# Fitting a minibinder to a 2OG-Fe(II) oxygenase

The target is a 2OG-Fe(II) oxygenase from Streptomycetaceae. The site is a largely hydrophobic stretch of beta strands and their surrounding loops, which a 94-residue minibinder meets with two helices, a strand and several loop residues. All structures and binding effects here are computed, not measured.

Target sequence: MAPVRGHFEIAPKRIPSQPAVVYRYGPGVGFVAHHDEVTDIERERAQTNGQPVVGGDLTLVVWLNTPDSYGGGELFFENPAQEIKPPCGTLVAFPATRDHIHGVRPITRGERVTLVVRVDAECL

Starting binder: SEEEREKRLRELLEKLRKKAREFIKAYNKAKESDDENDEELIKAASKFVKYLVKFVKELYKLGFKEFIVIVRLDDKDSDEDSFKFFKLFFKIFQ

Predicted complex (target, then binder):
């Protein structure tokens, strides 16, 4: 993953293993097609090593600036194929499964700012 | 009951939208001063994430775990559209 400029965490104390992270993507930055599913092996390794599990059952994305603030930067899904570049203050939530392959089209100008939260079903 | 769950979801969405507006406003203010450790930003973010998680937990209980959900949190027109979206999803999965 390309370095994320202006990356910082806003971590609510009550969800220590799943921090809320603000991502600031500048020109040339994107995210190739992937899925967010944490495998049982990855979950077990994190628990065995005393490290937090990165990921969860649901991925939440909230846009913090307007689409006029940046070029490119669409959140895309592969199946069904669709692209999302919504107004500031939009929540998109989707399951962290292999069926929800997604990514972010490269930023061509400006800055795309989103808050990302991963929610584990066991914390529900 | 389903009626109580729908009422709870509406109440959570109302609170979530209020917290979203407060967080986004605090974020924009803190961005102008380039202060990632702004105490009011962190406080607003914590409240927003608290209600965001609560709202998503209710959606998960209603079976929305298999779908992409899109909700407008800061637009008056999206209040009606968001609620129509949830009713349509409930109908499909009942």

Each round makes one or more substitutions in the parent, meaning the best design so far.

## The binder's strand and its flanks

In round 1, the binder is altered by L73I+D74N. Its L73 makes a backbone hydrogen bond to target G89 and rests against target G89 and L91, while its D74 also touches that glycine. The predicted grip is greatly loosened.

I73 keeps those contacts and reaches target V62, and N74 adds a backbone bond to target G89, but binder R72 loses its hydrogen bond to target T90. Beta-branched isoleucine may suit this loop poorly, though either substitution could be responsible.

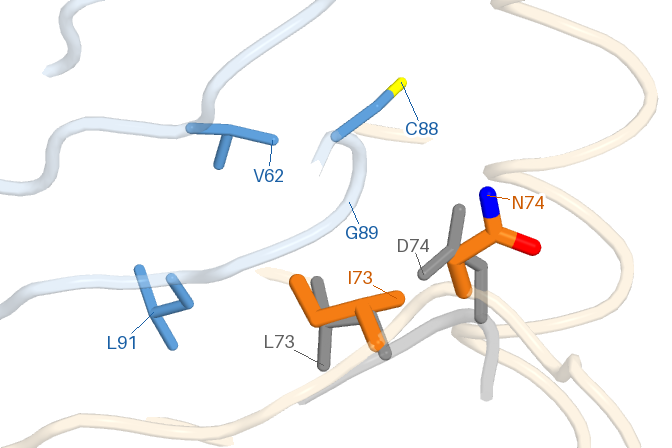
L73I+D74N, with old side chains in gray, new ones in orange, and target V62, C88, G89 and L91 in blue. These views use one predicted model apiece and draw its polar contacts as dashes; a bond that most other predictions lack is treated as absent in the text.

For round 2, consider E66K, at a loop position that only grazes target P95 and H100. It tends to leave predicted binding alone. Lysine is just as loosely engaged, which probably explains why reversing the charge matters so little.

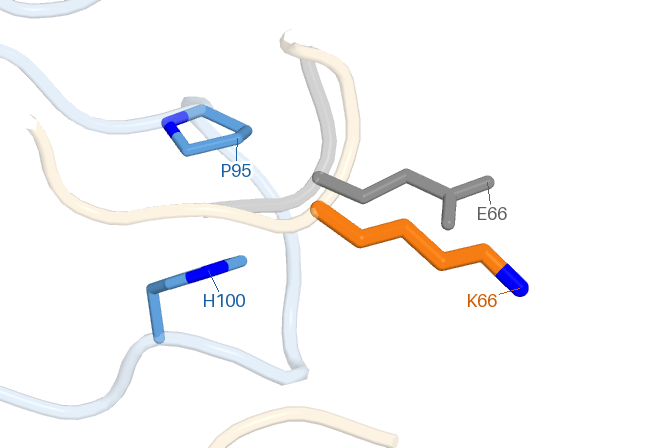
E66K beside target P95 and H100.

Round 3 tries Y60N+R72K. Y60, on the binder's second helix, lies against target L58, A121 and L124, while R72, on its strand, contacts target P87 and hydrogen-bonds to target T90. In this variant, the modelled hold is far weaker.

N60 has no lasting contact, and K72 merely skims the target. Asparagine is probably too small and polar to cover the hydrophobic patch that the tyrosine ring did, although the lysine may share the blame.

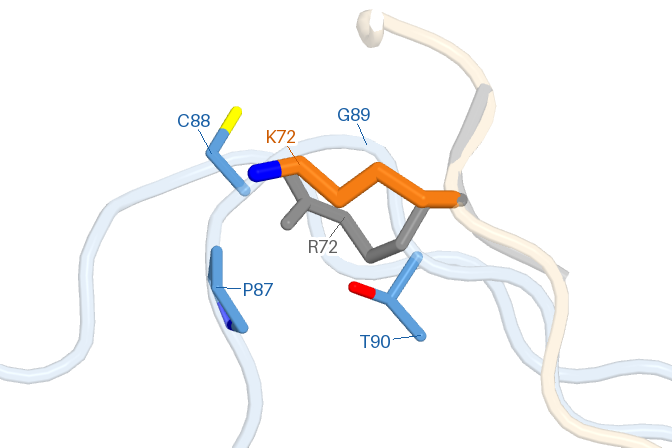
R72K near target P87, C88, G89 and T90.

Round 4 alters the binder by D74Q, in the loop touching target G89. Its predicted grip stays about as it was. Glutamine only brushes target C88 and G89, so the aspartate seems dispensable. That casts suspicion on L73I in round 1, without clearing asparagine.

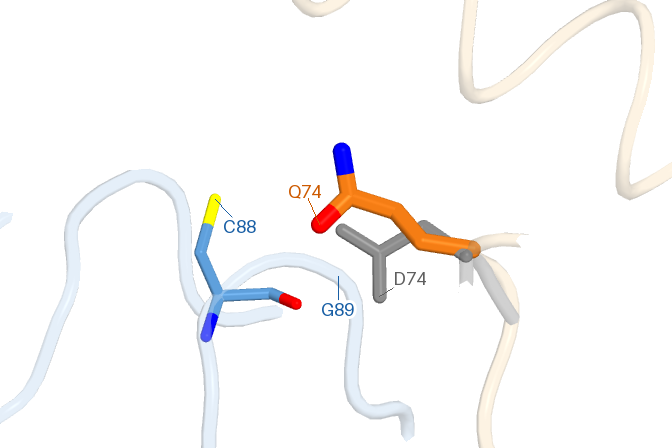
D74Q beside target C88 and G89.

## The second helix and the residues beyond it

Round 5 considers A45G, in the binder's second helix, where alanine makes only glancing contact with target I10. The substitution tends to improve predicted binding, and this design becomes the parent.

Glycine hardly touches target I10 either, but other contacts shift. Binder E36 gains a salt bridge to target R24, binder L41 and V49 meet target I10 and A20 respectively, and binder F23 leaves target L115. Glycine usually destabilizes a helix, but removing the methyl group may let this one settle more favorably against the target.

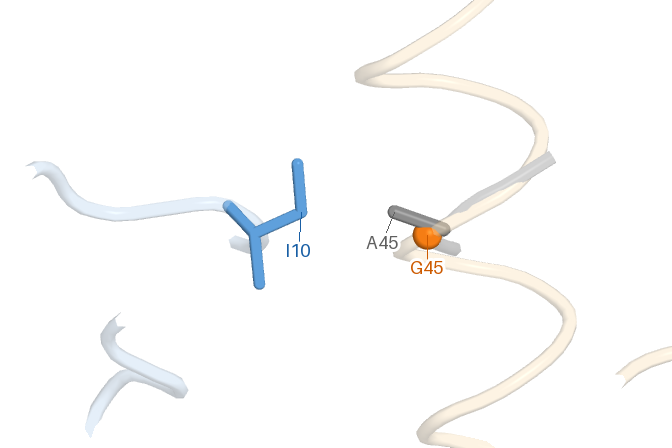
A45G next to target I10.

Round 6 brings K65M, replacing a loop lysine at the fringe of target P95. In this variant, the computed hold is essentially unchanged. Methionine nestles against target L58, A93 and F94, while binder L41 loses target I10. The added hydrophobic contact brings no clear net gain, so the parent keeps lysine.

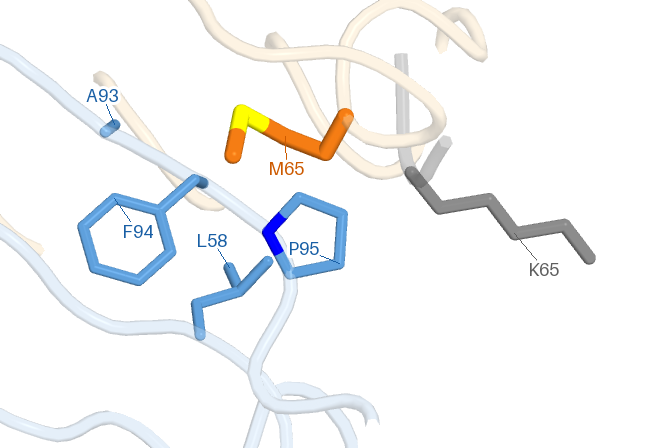
K65M among target L58, A93, F94 and P95.

In round 7, the binder is altered by F55M+E66R. F55, on its second helix, presses on target L91, and its E66 skims target P95 and H100. The predicted grip is sharply loosened.

M55 makes no stable contact, R66 remains peripheral, and binder V49 and L52 lose target A20 and V62 respectively. Since position 66 tolerates a positive charge in round 2, losing the aromatic ring is the likelier cause.

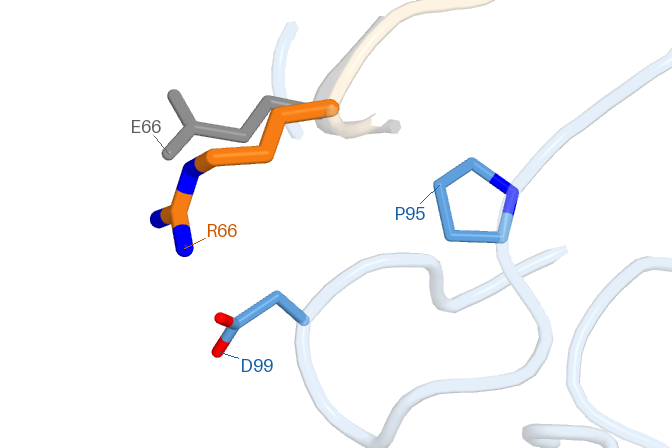
E66R near target P95 and D99.

For round 8, consider R72P, replacing the strand arginine that leans on target P87 in this parent. It tends to leave modelled binding alone, even though proline only grazes target G89 and T90. The arginine therefore looks inessential, which points toward Y60N as the main problem in round 3.

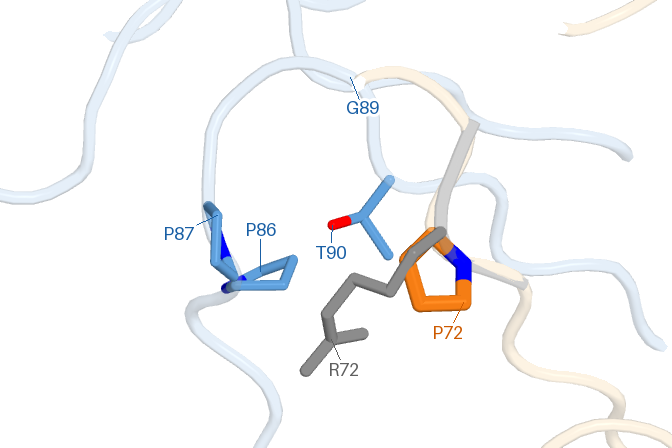
R72P beside target P86, P87, G89 and T90.

Round 9 tests K65Y+I68L, in the loop leading into the binder's strand. K65 lightly touches target P95, and I68 sits against target F77. The variant's predicted hold is about the same.

L68 keeps target F77 and adds target F94, while Y65 just brushes target L58. Leucine apparently does the same hydrophobic job as isoleucine. Neither substitution is kept.

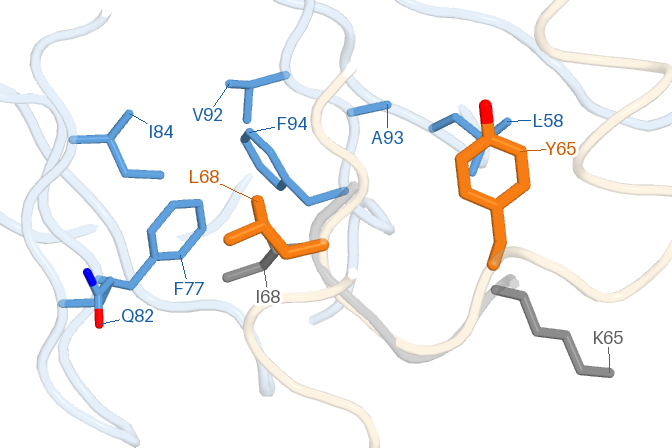
K65Y+I68L with target residues including L58, F77 and F94.

## The loops, strand pairing and tail

In round 10, the binder is altered by E36F+F67K. E36, in the loop between its helices, contacts target F8 and forms the salt bridge with target R24. Its F67 scarcely touches target A93, F94 and P95. The predicted grip is tightened, and both substitutions join A45G in the parent.

F36 lies against target F8 and R24, while K67 stays marginal. A ring can pack against both an aromatic neighbor and arginine's flat guanidinium group, perhaps repaying the lost salt bridge. Lysine may also suit a little-engaged loop position better than phenylalanine, and the two effects cannot be separated here.

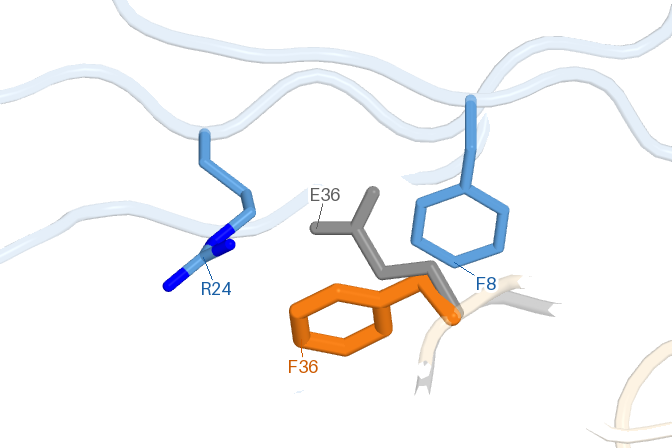
E36F with target F8 and R24.

For round 11, consider E66K+V69A. Binder E66 skims target P95 and H100, and V69, on the strand, shares a backbone hydrogen bond with target A93. The pair tends to leave predicted binding where it was. K66 stays peripheral and A69 keeps the bond, presumably because main-chain pairing does not require valine's side chain.

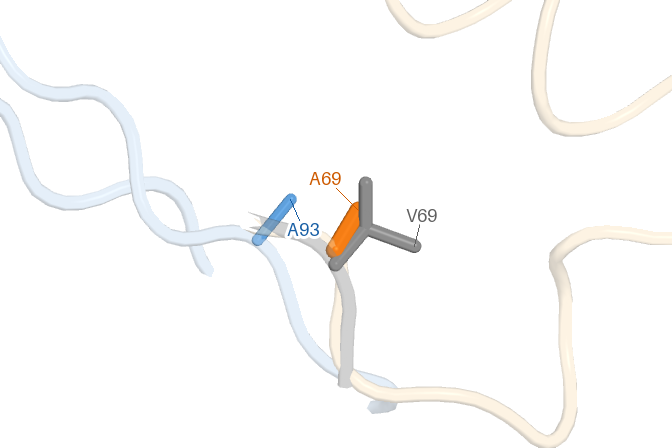
V69A next to target A93.

Round 12 makes F93L in the binder's tail, where phenylalanine rests on target Q82. In this variant, the expected hold is little changed. Leucine hardly reaches that glutamine, suggesting that this outlying contact contributes little.

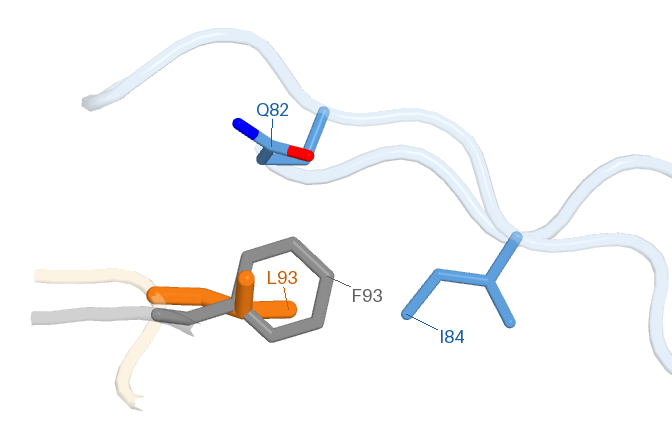
F93L near target Q82 and I84.

Round 13 alters the binder's loops by E66K+D75Q. E66 has only faint contact with target P95 and H100, and D75 has no consistent partner. The computed grip remains much as it was. Neither new residue engages the target any further, so these charges probably matter little to the interface.

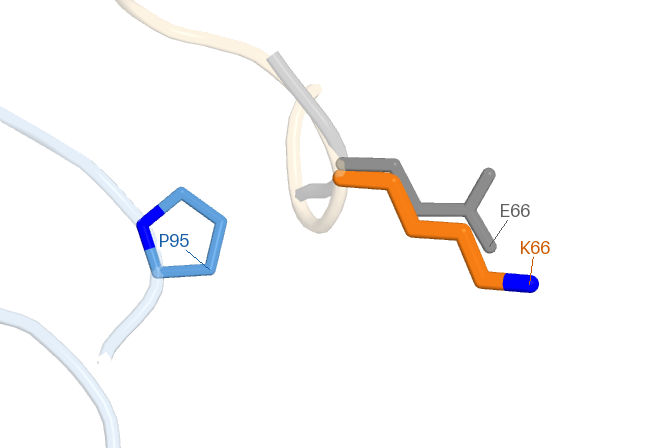
E66K beside target P95.

## The face of the second helix

For round 14, consider S46N+K65M. Binder S46, on the second helix, grazes target I10, A11 and P12, and binder K65 now touches target L124. Predicted binding tends to stay level. N46 settles against target P12 and M65 moves to target L58, apparently too modest an exchange to displace the parent.

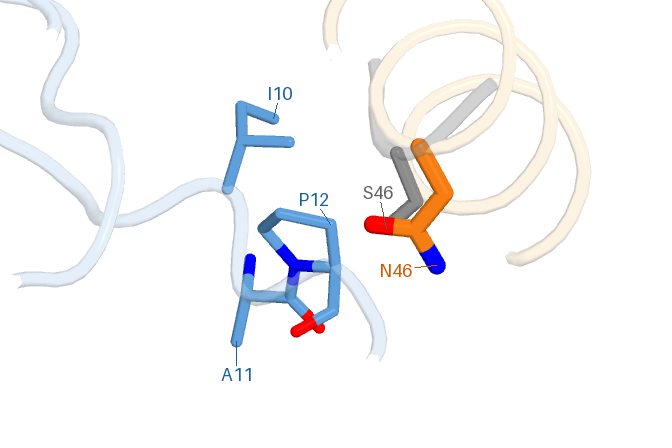
S46N alongside target I10, A11 and P12.

Round 15 tries K50E+L52F on the same helix. K50 has no regular target contact, whereas L52 fits against target L60, V62 and L91. In this variant, the predicted hold is far weaker.

F52 keeps those partners and adds target V117, and E50 skims target R14 and I15. However, binder F55 loses target L91, binder V49 loses target A20, and binder F36 loses target R24. The bulkier ring may push its neighbors out of place, though the charge reversal could also contribute.

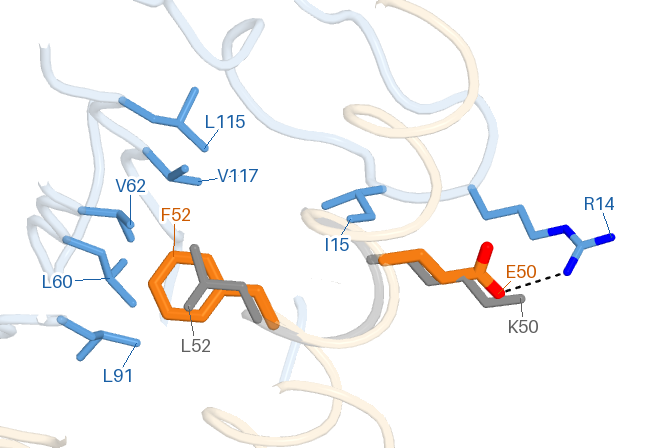
K50E+L52F with target residues including R14, I15, L60, V62, L91 and V117.

In round 16, the binder is altered by F48Y+Q94L. Its helix residue F48 lies on target V62 and L115, and its terminal Q94 brushes target P80. The modelled grip is greatly loosened.

Y48 keeps both partners and L94 finds none, while binder L52, I68 and R72 lose target L60, H100 and T90 respectively. Placing a hydroxyl among hydrophobic side chains is a plausible cost, but an effect of the tail substitution cannot be excluded.

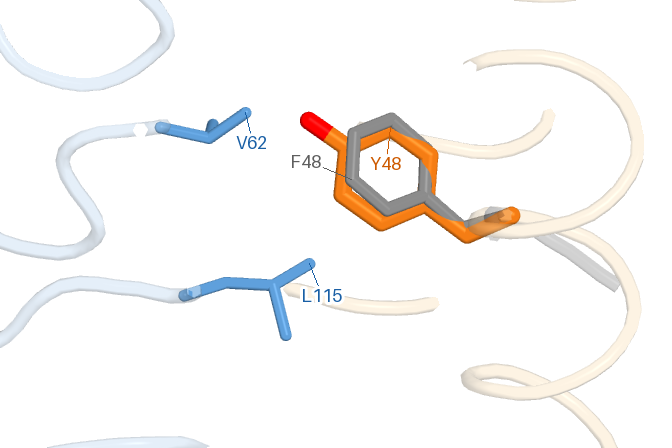
F48Y beside target V62 and L115.

## The whole interface

The best design comes from round 10. It carries E36F+A45G+F67K and is predicted to bind better than the starting binder, with a confidently modelled interface.

Final binder: SEEEREKRLRELLEKLRKKAREFIKAYNKAKESDDFNDEELIKAGSKFVKYLVKFVKELYKLGFKEKIVIVRLDDKDSDEDSFKFFKLFFKIFQ

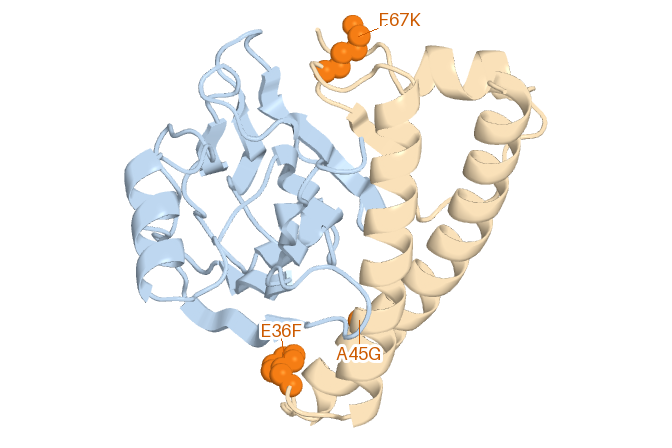
The final complex, with the target in pale blue, the binder in pale orange, and E36F, A45G and F67K as orange spheres.

The predictions favor a closely fitted hydrophobic face on the binder's second helix: F48 on target V62 and L115, L52 on target L60, V62 and L91, F55 on target L91, and Y60 on target L58 and A93. On the first helix, aromatic F23 and Y27 cover target I10 and F8, though neither is varied. Binder positions 69, 71 and 73 supply backbone hydrogen bonds to target A93, L91 and G89.

They also favor glycine at binder position 45, and phenylalanine at 36 together with lysine at 67. Binder positions 65 and 93 look tolerant, as do lysine at 66 and proline at 72.

What they discourage is removing the rings at binder positions 55 and 60, enlarging 52, adding a hydroxyl at 48, or beta-branching 73, although each warning comes from a paired substitution. Extra contacts alone do not ensure better predicted binding, and preserving the fit of the hydrophobic face seems to matter more.